The target was a GNAT family N-acetyltransferase from Erysipelothrix.

Target sequence: MIRYMEIPEIDQVMEIWLKCNLEVHSFVDAAFWNDNYDSVKEMMEHANIYVSVEDGVIEGFAGVMEGYYLAGIFVSNDSRNKGIGKELLDYIKTRYDELTLNVYDQNTRAQSFYKREGFVVVETHNDGPTEHTMVWPEVL

Starting nanobody (VHH, 116 residues): QVQLVESGGGLVQPRGSLRLSCAASGFAFRYYGMSWYRQAPGKEREMVSTITAGGSYINYSDSVKGRFTISRDNAKNTVYLHMNSLKPEDTAVYYCNAGFNSRFPWGQGTQVTVSS

Co-folded model of the target and the binder:
Amino acid sequence: MIRYMEIPEIDQVMEIWLKCNLEVHSFVDAAFWNDNYDSVKEMMEHANIYVSVEDGVIEGFAGVMEGYYLAGIFVSNDSRNKGIGKELLDYIKTRYDELTLNVYDQNTRAQSFYKREGFVVVETHNDGPTEHTMVWPEVL
Amino acid sequence: QVQLVESGGGLVQPRGSLRLSCAASGFAFRYYGMSWYRQAPGKEREMVSTITAGGSYINYSDSVKGRFTISRDNAKNTVYLHMNSLKPEDTAVYYCNAGFNSRFPWGQGTQVTVSS
Repeated sequence: MIRYMEIPEIDQVMEIWLKCNLEVHSFVDAAFWNDNYDSVKEMMEHANIYVSVEDGVIEGFAGVMEGYYLAGIFVSNDSRNKGIGKELLDYIKTRYDELTLNVYDQNTRAQSFYKREGFVVVETHNDGPTEHTMVWPEVL
Repeated sequence: QVQLVESGGGLVQPRGSLRLSCAASGFAFRYYGMSWYRQAPGKEREMVSTITAGGSYINYSDSVKGRFTISRDNAKNTVYLHMNSLKPEDTAVYYCNAGFNSRFPWGQGTQVTVSS
């Protein structure tokens, strides 16, 4: 089931955020993620957070900021390969008429996912680690 | 190369109106959300308003909500800020930029001065 995050659930959401980043970004010092935990938690209070829930357990979430910016999709490791990322994004597509995101060039899995989901690359930025701006739907 | 050229500022009396323009070039303007920012002396630059590429979502800071209107013309690669009921606290240099968190180099801005 996909729905808005409820206020008491923020600690569960933050646990997923932290675990995903520690695993996916193992080359980054774990202290970085722990040091930014409180800042990210505060930022989430100003975003629209959608959660995927199964049997009372949050399996993943996605955050939309400013009414159009998809800040990320995070799926618990225990819930991988269940299509939760697509379910979250499908729900978000019913709520927003257009979406924008940034994805690192190195994150080829995420790029492939967003391309399958109808996002198109509109700009590439090289002023740091290379990243792409992608938009949905394609605007003519 | 990306260019963002702001214009339309000036000196205006309180409760007056101004219309700012931002002419954009060097990128695929139609695919980018656009935002107006302002910076008063000694303060950090702050977001004033944003509009999505398709115009489906518009947001305003609380300080300008109900007084300012953002719009865009994708055929002219231009974003506008119509400012009504101006107050002295609106005095600032106004800038536009594109995308989340201001991806491009800032333009020169346009000065808005509201005085009694």

The site spanned strands and loops, mixing the target's hydrophobic and aromatic M65, Y68, Y69, V122 and V135 with its acidic E66, E98, E123, D127 and E131. Numbering ran sequentially along each chain, without an antibody scheme. Every statement about binding, like every structure, came from prediction rather than measurement. Each design was built on the best so far, called the baseline.

## Design 1: R30M

Once R30M was made, the predicted interaction was severely undermined, and the swap was dropped. In CDR1, R30 had only grazed target V139 and L140, yet the methionine variant could not be placed reliably. Such light contacts did not explain the loss.

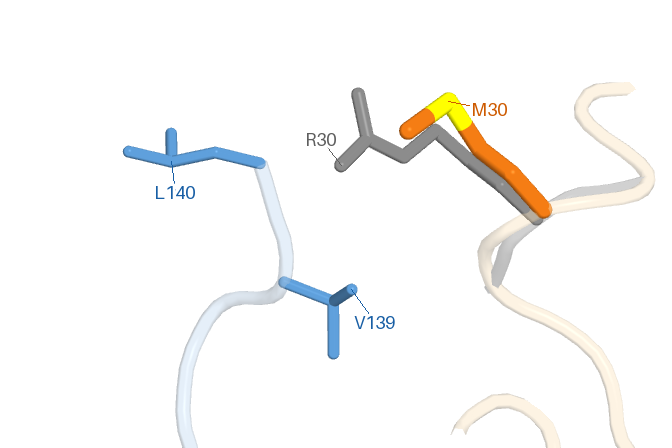
R30M laid onto the earlier pose near target V139 and L140, with the old side chain gray, the new one orange and target residues blue. Only one of the repeated predictions is pictured each time, with dashes for its possible hydrogen bonds; a bond that most other predictions lack is treated as absent in the text.

## Design 2: Y57G and F100Y

For the binder carrying Y57G and F100Y, modelled association was on par with the baseline, which stayed. In CDR2, glycine gave up Y57's packing against target E66 and G67. In CDR3, Y100 kept phenylalanine's contacts with target M65, E66 and Y69, reached M43, and added backbone hydrogen bonds to E66 and Y68. Gains and losses may have cancelled.

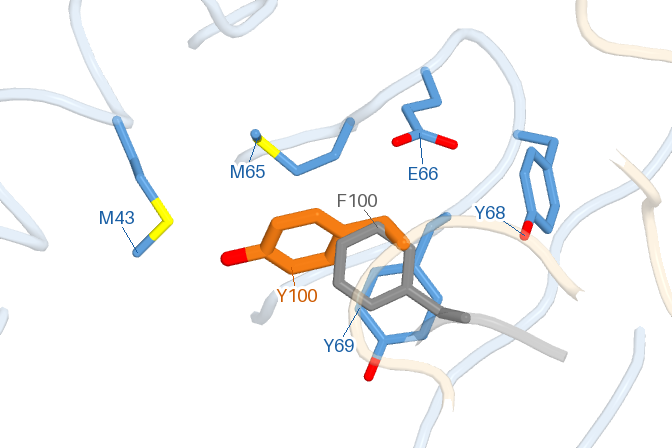
F100Y among target M43, M65, E66, Y68 and Y69.

## Design 3: G99P

The G99P variant was predicted to bind much more strongly and became the baseline. Both residues merely brushed target Y68. However, the binder's neighboring F100 gained packing on target Y68 and a backbone hydrogen bond to N102, while binder T50 bonded to target E66. Proline restricts the backbone and may have held CDR3 in a suitable shape.

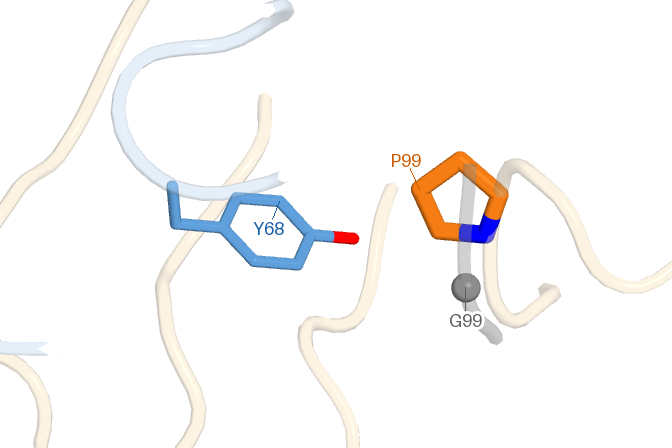
G99P near target Y68, with the old binder laid onto the new pose.

## Design 4: Y57V

With Y57V, binding was expected to decrease, so the baseline stood. Valine lost the ring's packing on target E66 and G67, probably for lack of reach. The binder's adjacent S56 also lost its packing on target D97 and its backbone hydrogen bond to E98.

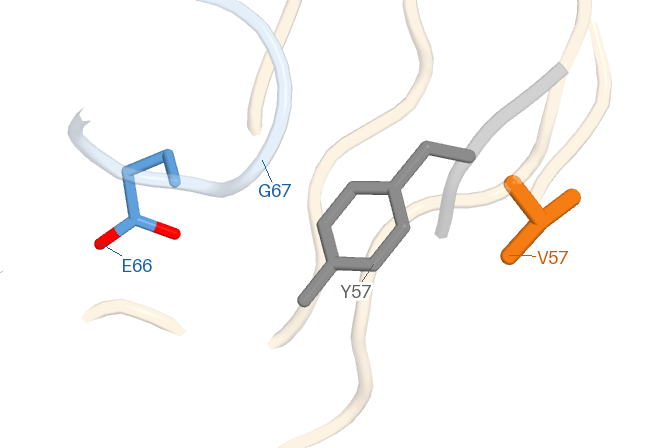
Y57V beside target E66 and G67.

## Design 5: R103K

Once R103K was made, the computed interaction was about preserved, and the baseline kept arginine. Lysine still lay against target H125 and D127, but a hydrogen bond to the D127 backbone replaced salt bridges to D127 and E131. Those CDR3 salt bridges therefore appeared dispensable.

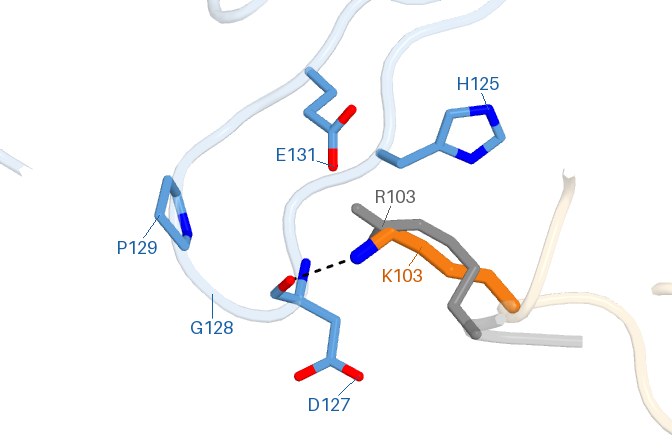
R103K near target H125, D127 and E131.

## Design 6: G33F

For the binder carrying G33F, predicted association was strongly disfavored, and the swap was discarded. G33 in CDR1 had lightly touched target Y68, whereas the variant found no dependable pose. There was probably too little room for a ring.

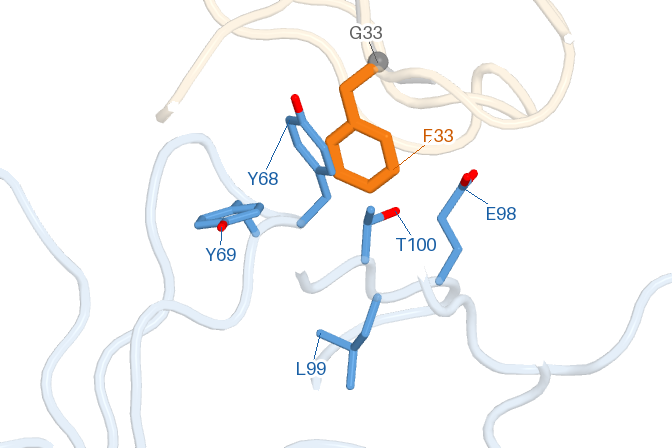
G33F laid onto the earlier pose near target Y68, Y69 and E98.

## Design 7: N59G and F100Y

The variant with N59G and F100Y was predicted to bind more weakly and was set aside. Glycine removed a CDR2 hydrogen bond to target E66. Binder Y100 kept the existing contacts and added its own bond to that glutamate, but binder T50 and A28 lost bonds to target E66 and E123, respectively. Neither swap was tested alone.

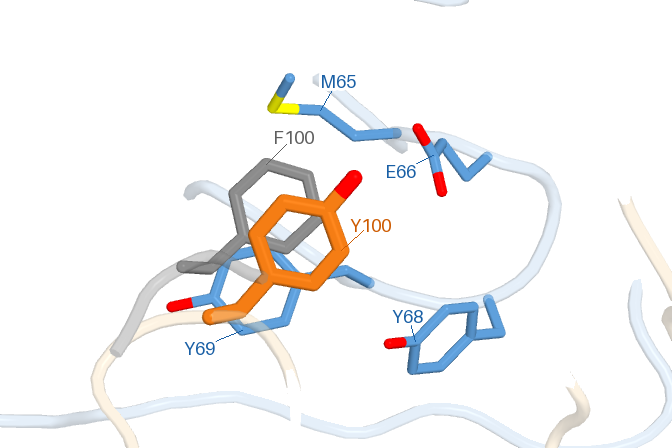
F100Y against target M65, E66, Y68 and Y69.

## Design 8: T50N and Y57H

With T50N and Y57H, binding was expected to fall far below the baseline, and neither was kept. Binder N50 lost threonine's hydrogen bond to target E66, and binder H57 only skimmed target G67. Both swaps loosened CDR2's hold on the same target loop, a plausible cause of the drop.

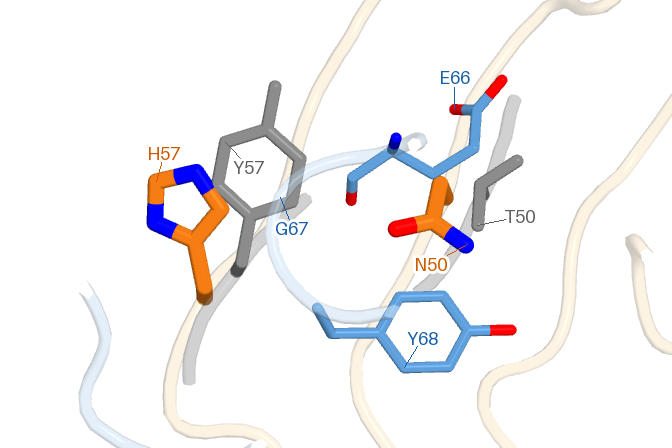
T50N and Y57H beside target E66, G67 and Y68.

## Design 9: N101Q

Once N101Q was made, the modelled interaction was strengthened, giving a new baseline. In CDR3, asparagine had scarcely reached target N102 and T133, while glutamine hydrogen-bonded to N102. One extra methylene apparently brought the amide within range.

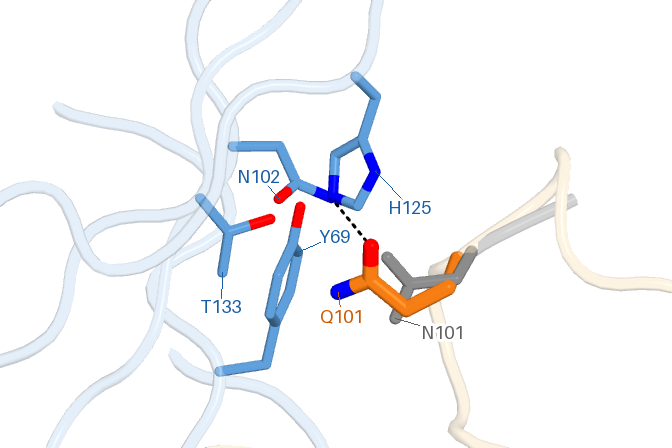
N101Q near target Y69, N102, H125 and T133.

## Design 10: S56G and F104W

For the binder carrying S56G and F104W, computed association was heavily disfavored, so the baseline stood. Glycine lost serine's packing on target D97 and its hydrogen bond to E98. In CDR3, the bulkier W104 hardly met target H125, where phenylalanine had packed, and binder R103 lost its packing there too. Either swap could have been responsible.

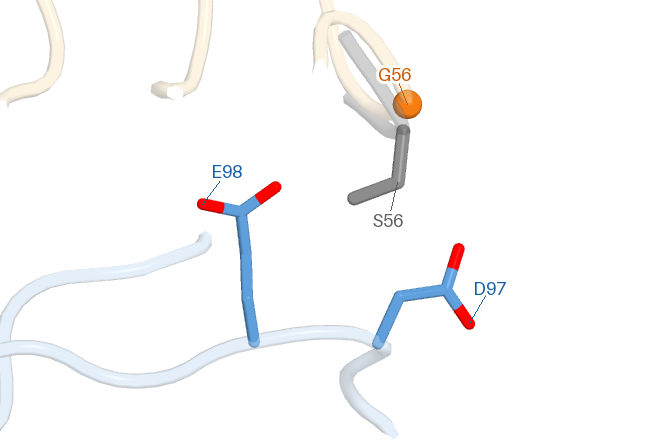
S56G beside target D97 and E98.

## Design 11: F27H and G33L

The variant with F27H and G33L was predicted to bind far more weakly and was dropped. Binder H27 lost a marginal contact with target E123, while binder L33 settled against target G67. CDR2 gained contacts, but CDR1 lost hydrogen bonds from A28 to target E123 and from Y32 to target H125. Bulk at position 33 may have shifted the binder, though F27H could also have contributed.

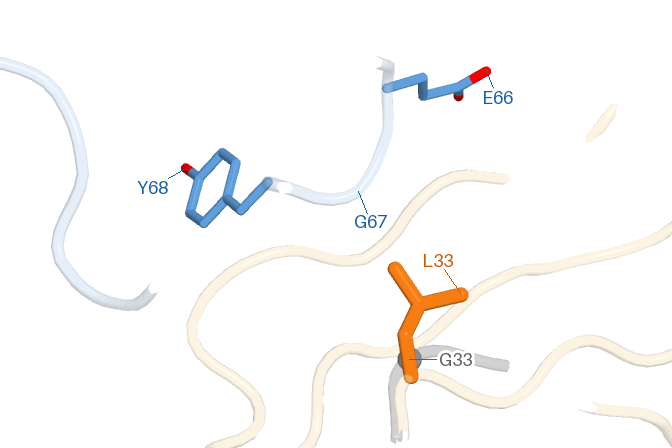
G33L near target E66, G67 and Y68.

## Design 12: T52S and A53G

With T52S and A53G, binding was expected to increase, and both entered the baseline. The smaller CDR2 residues kept their hydrogen bonds to target E98, and serine still packed against target Y68. Binder G55 added a backbone bond to target E98, while binder Y57 replaced T50 in bonding to target E66. Together, the swaps may have let the loop wrap more closely around E98's carboxylate.

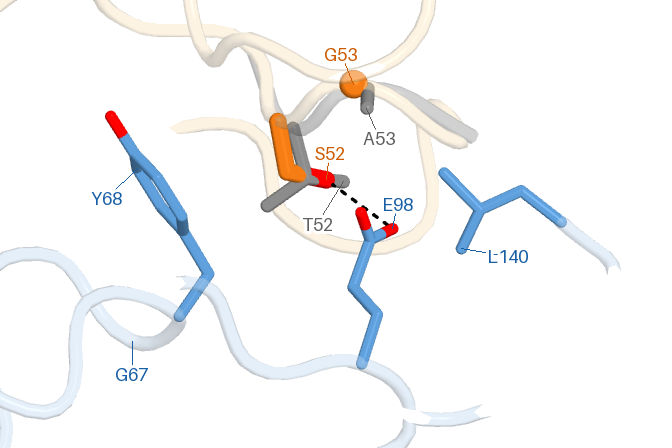
T52S and A53G near target G67, Y68, E98 and L140.

## Design 13: F100W

Once F100W was made, the predicted interaction was undermined, so phenylalanine stayed. Tryptophan reached target M43 but no longer packed against Y68. The larger ring seemed a poorer fit for this patch.

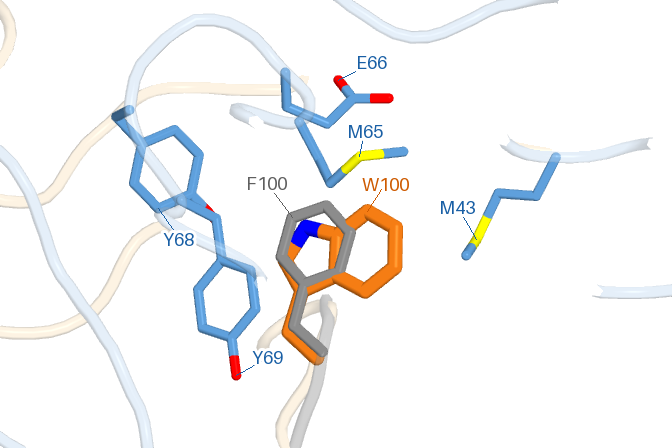
F100W among target M43, M65, E66, Y68 and Y69.

## Design 14: F27L

For the binder carrying F27L, modelled association was level with the baseline, which was retained. Both residues only grazed target E123, suggesting that this CDR1 position needed no ring. Hydrogen bonds from binder Y32 to target T133 and from binder R103 to the target H125 backbone disappeared without evident cost.

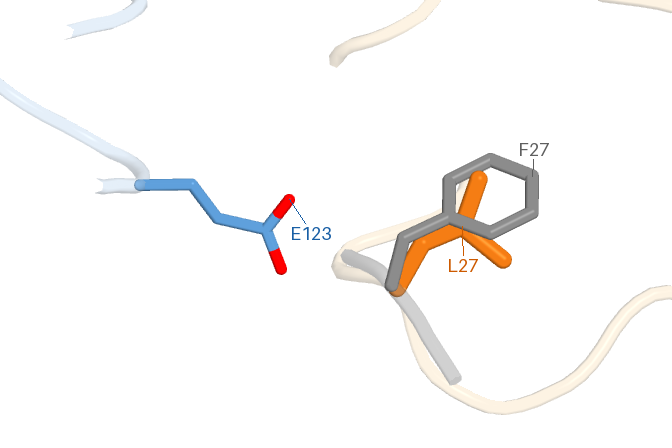
F27L beside target E123.

## Design 15: G53E and S56T

The variant with G53E and S56T was predicted to bind much more weakly and was rejected. Both original CDR2 residues had hydrogen-bonded to target E98, but no reliable complex emerged after the swaps. Glutamate may have been repelled by target D97 and E98, or threonine's added methyl may have crowded the loop.

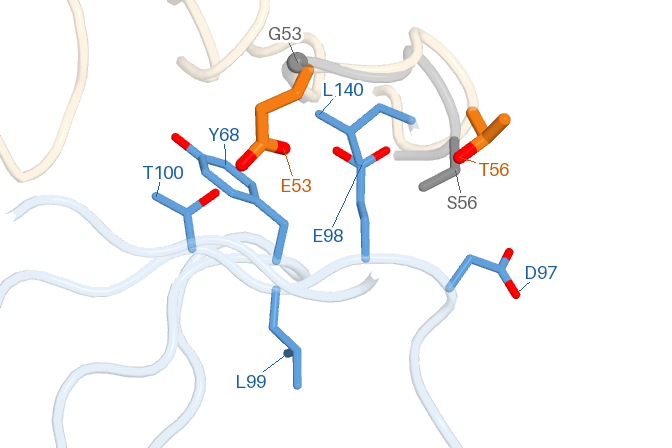
G53E and S56T laid onto the earlier pose near target Y68, D97 and E98.

## The resulting binder

Design 12 was the best overall. It carried T52S, A53G, G99P and N101Q, and was predicted to bind far better than the start, with a confidently modelled interface.

Final sequence: QVQLVESGGGLVQPRGSLRLSCAASGFAFRYYGMSWYRQAPGKEREMVSTISGGGSYINYSDSVKGRFTISRDNAKNTVYLHMNSLKPEDTAVYYCNAPFQSRFPWGQGTQVTVSS

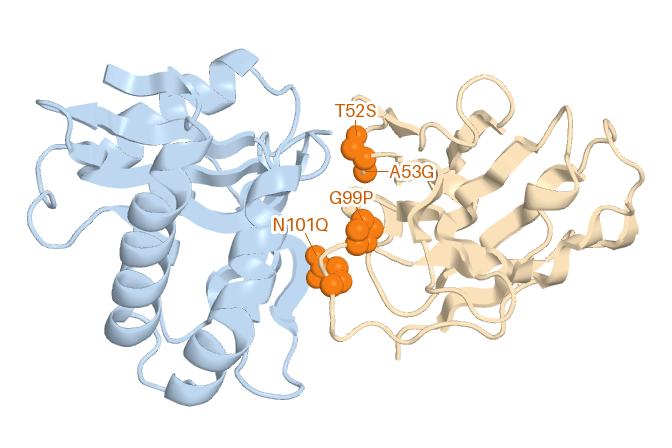
The whole final complex, with the target pale blue, the binder pale orange and side chains that differ from the start as orange spheres.

The predictions favored a compact CDR2, with S52, glycines 53 to 55 and S56 offering hydroxyl and backbone hydrogen bonds to target E98, and binder Y57 covering target E66 and G67. In CDR3, they favored proline at 99, phenylalanine over tryptophan at 100 against target M65, Y68 and Y69, and glutamine at 101 to reach target N102. Arginine or lysine served at 103. In CDR1, the unvaried Y31 packed on target V122 and V135, while binder A28 and Y32 bonded to target E123.

The predictions argued against bulk at binder position 33, methionine at 30 and valine at 57. Paired swaps also cautioned, less conclusively, against an acid at 53, replacing S56, enlarging F104 or stripping CDR2 of its contacts with target E66.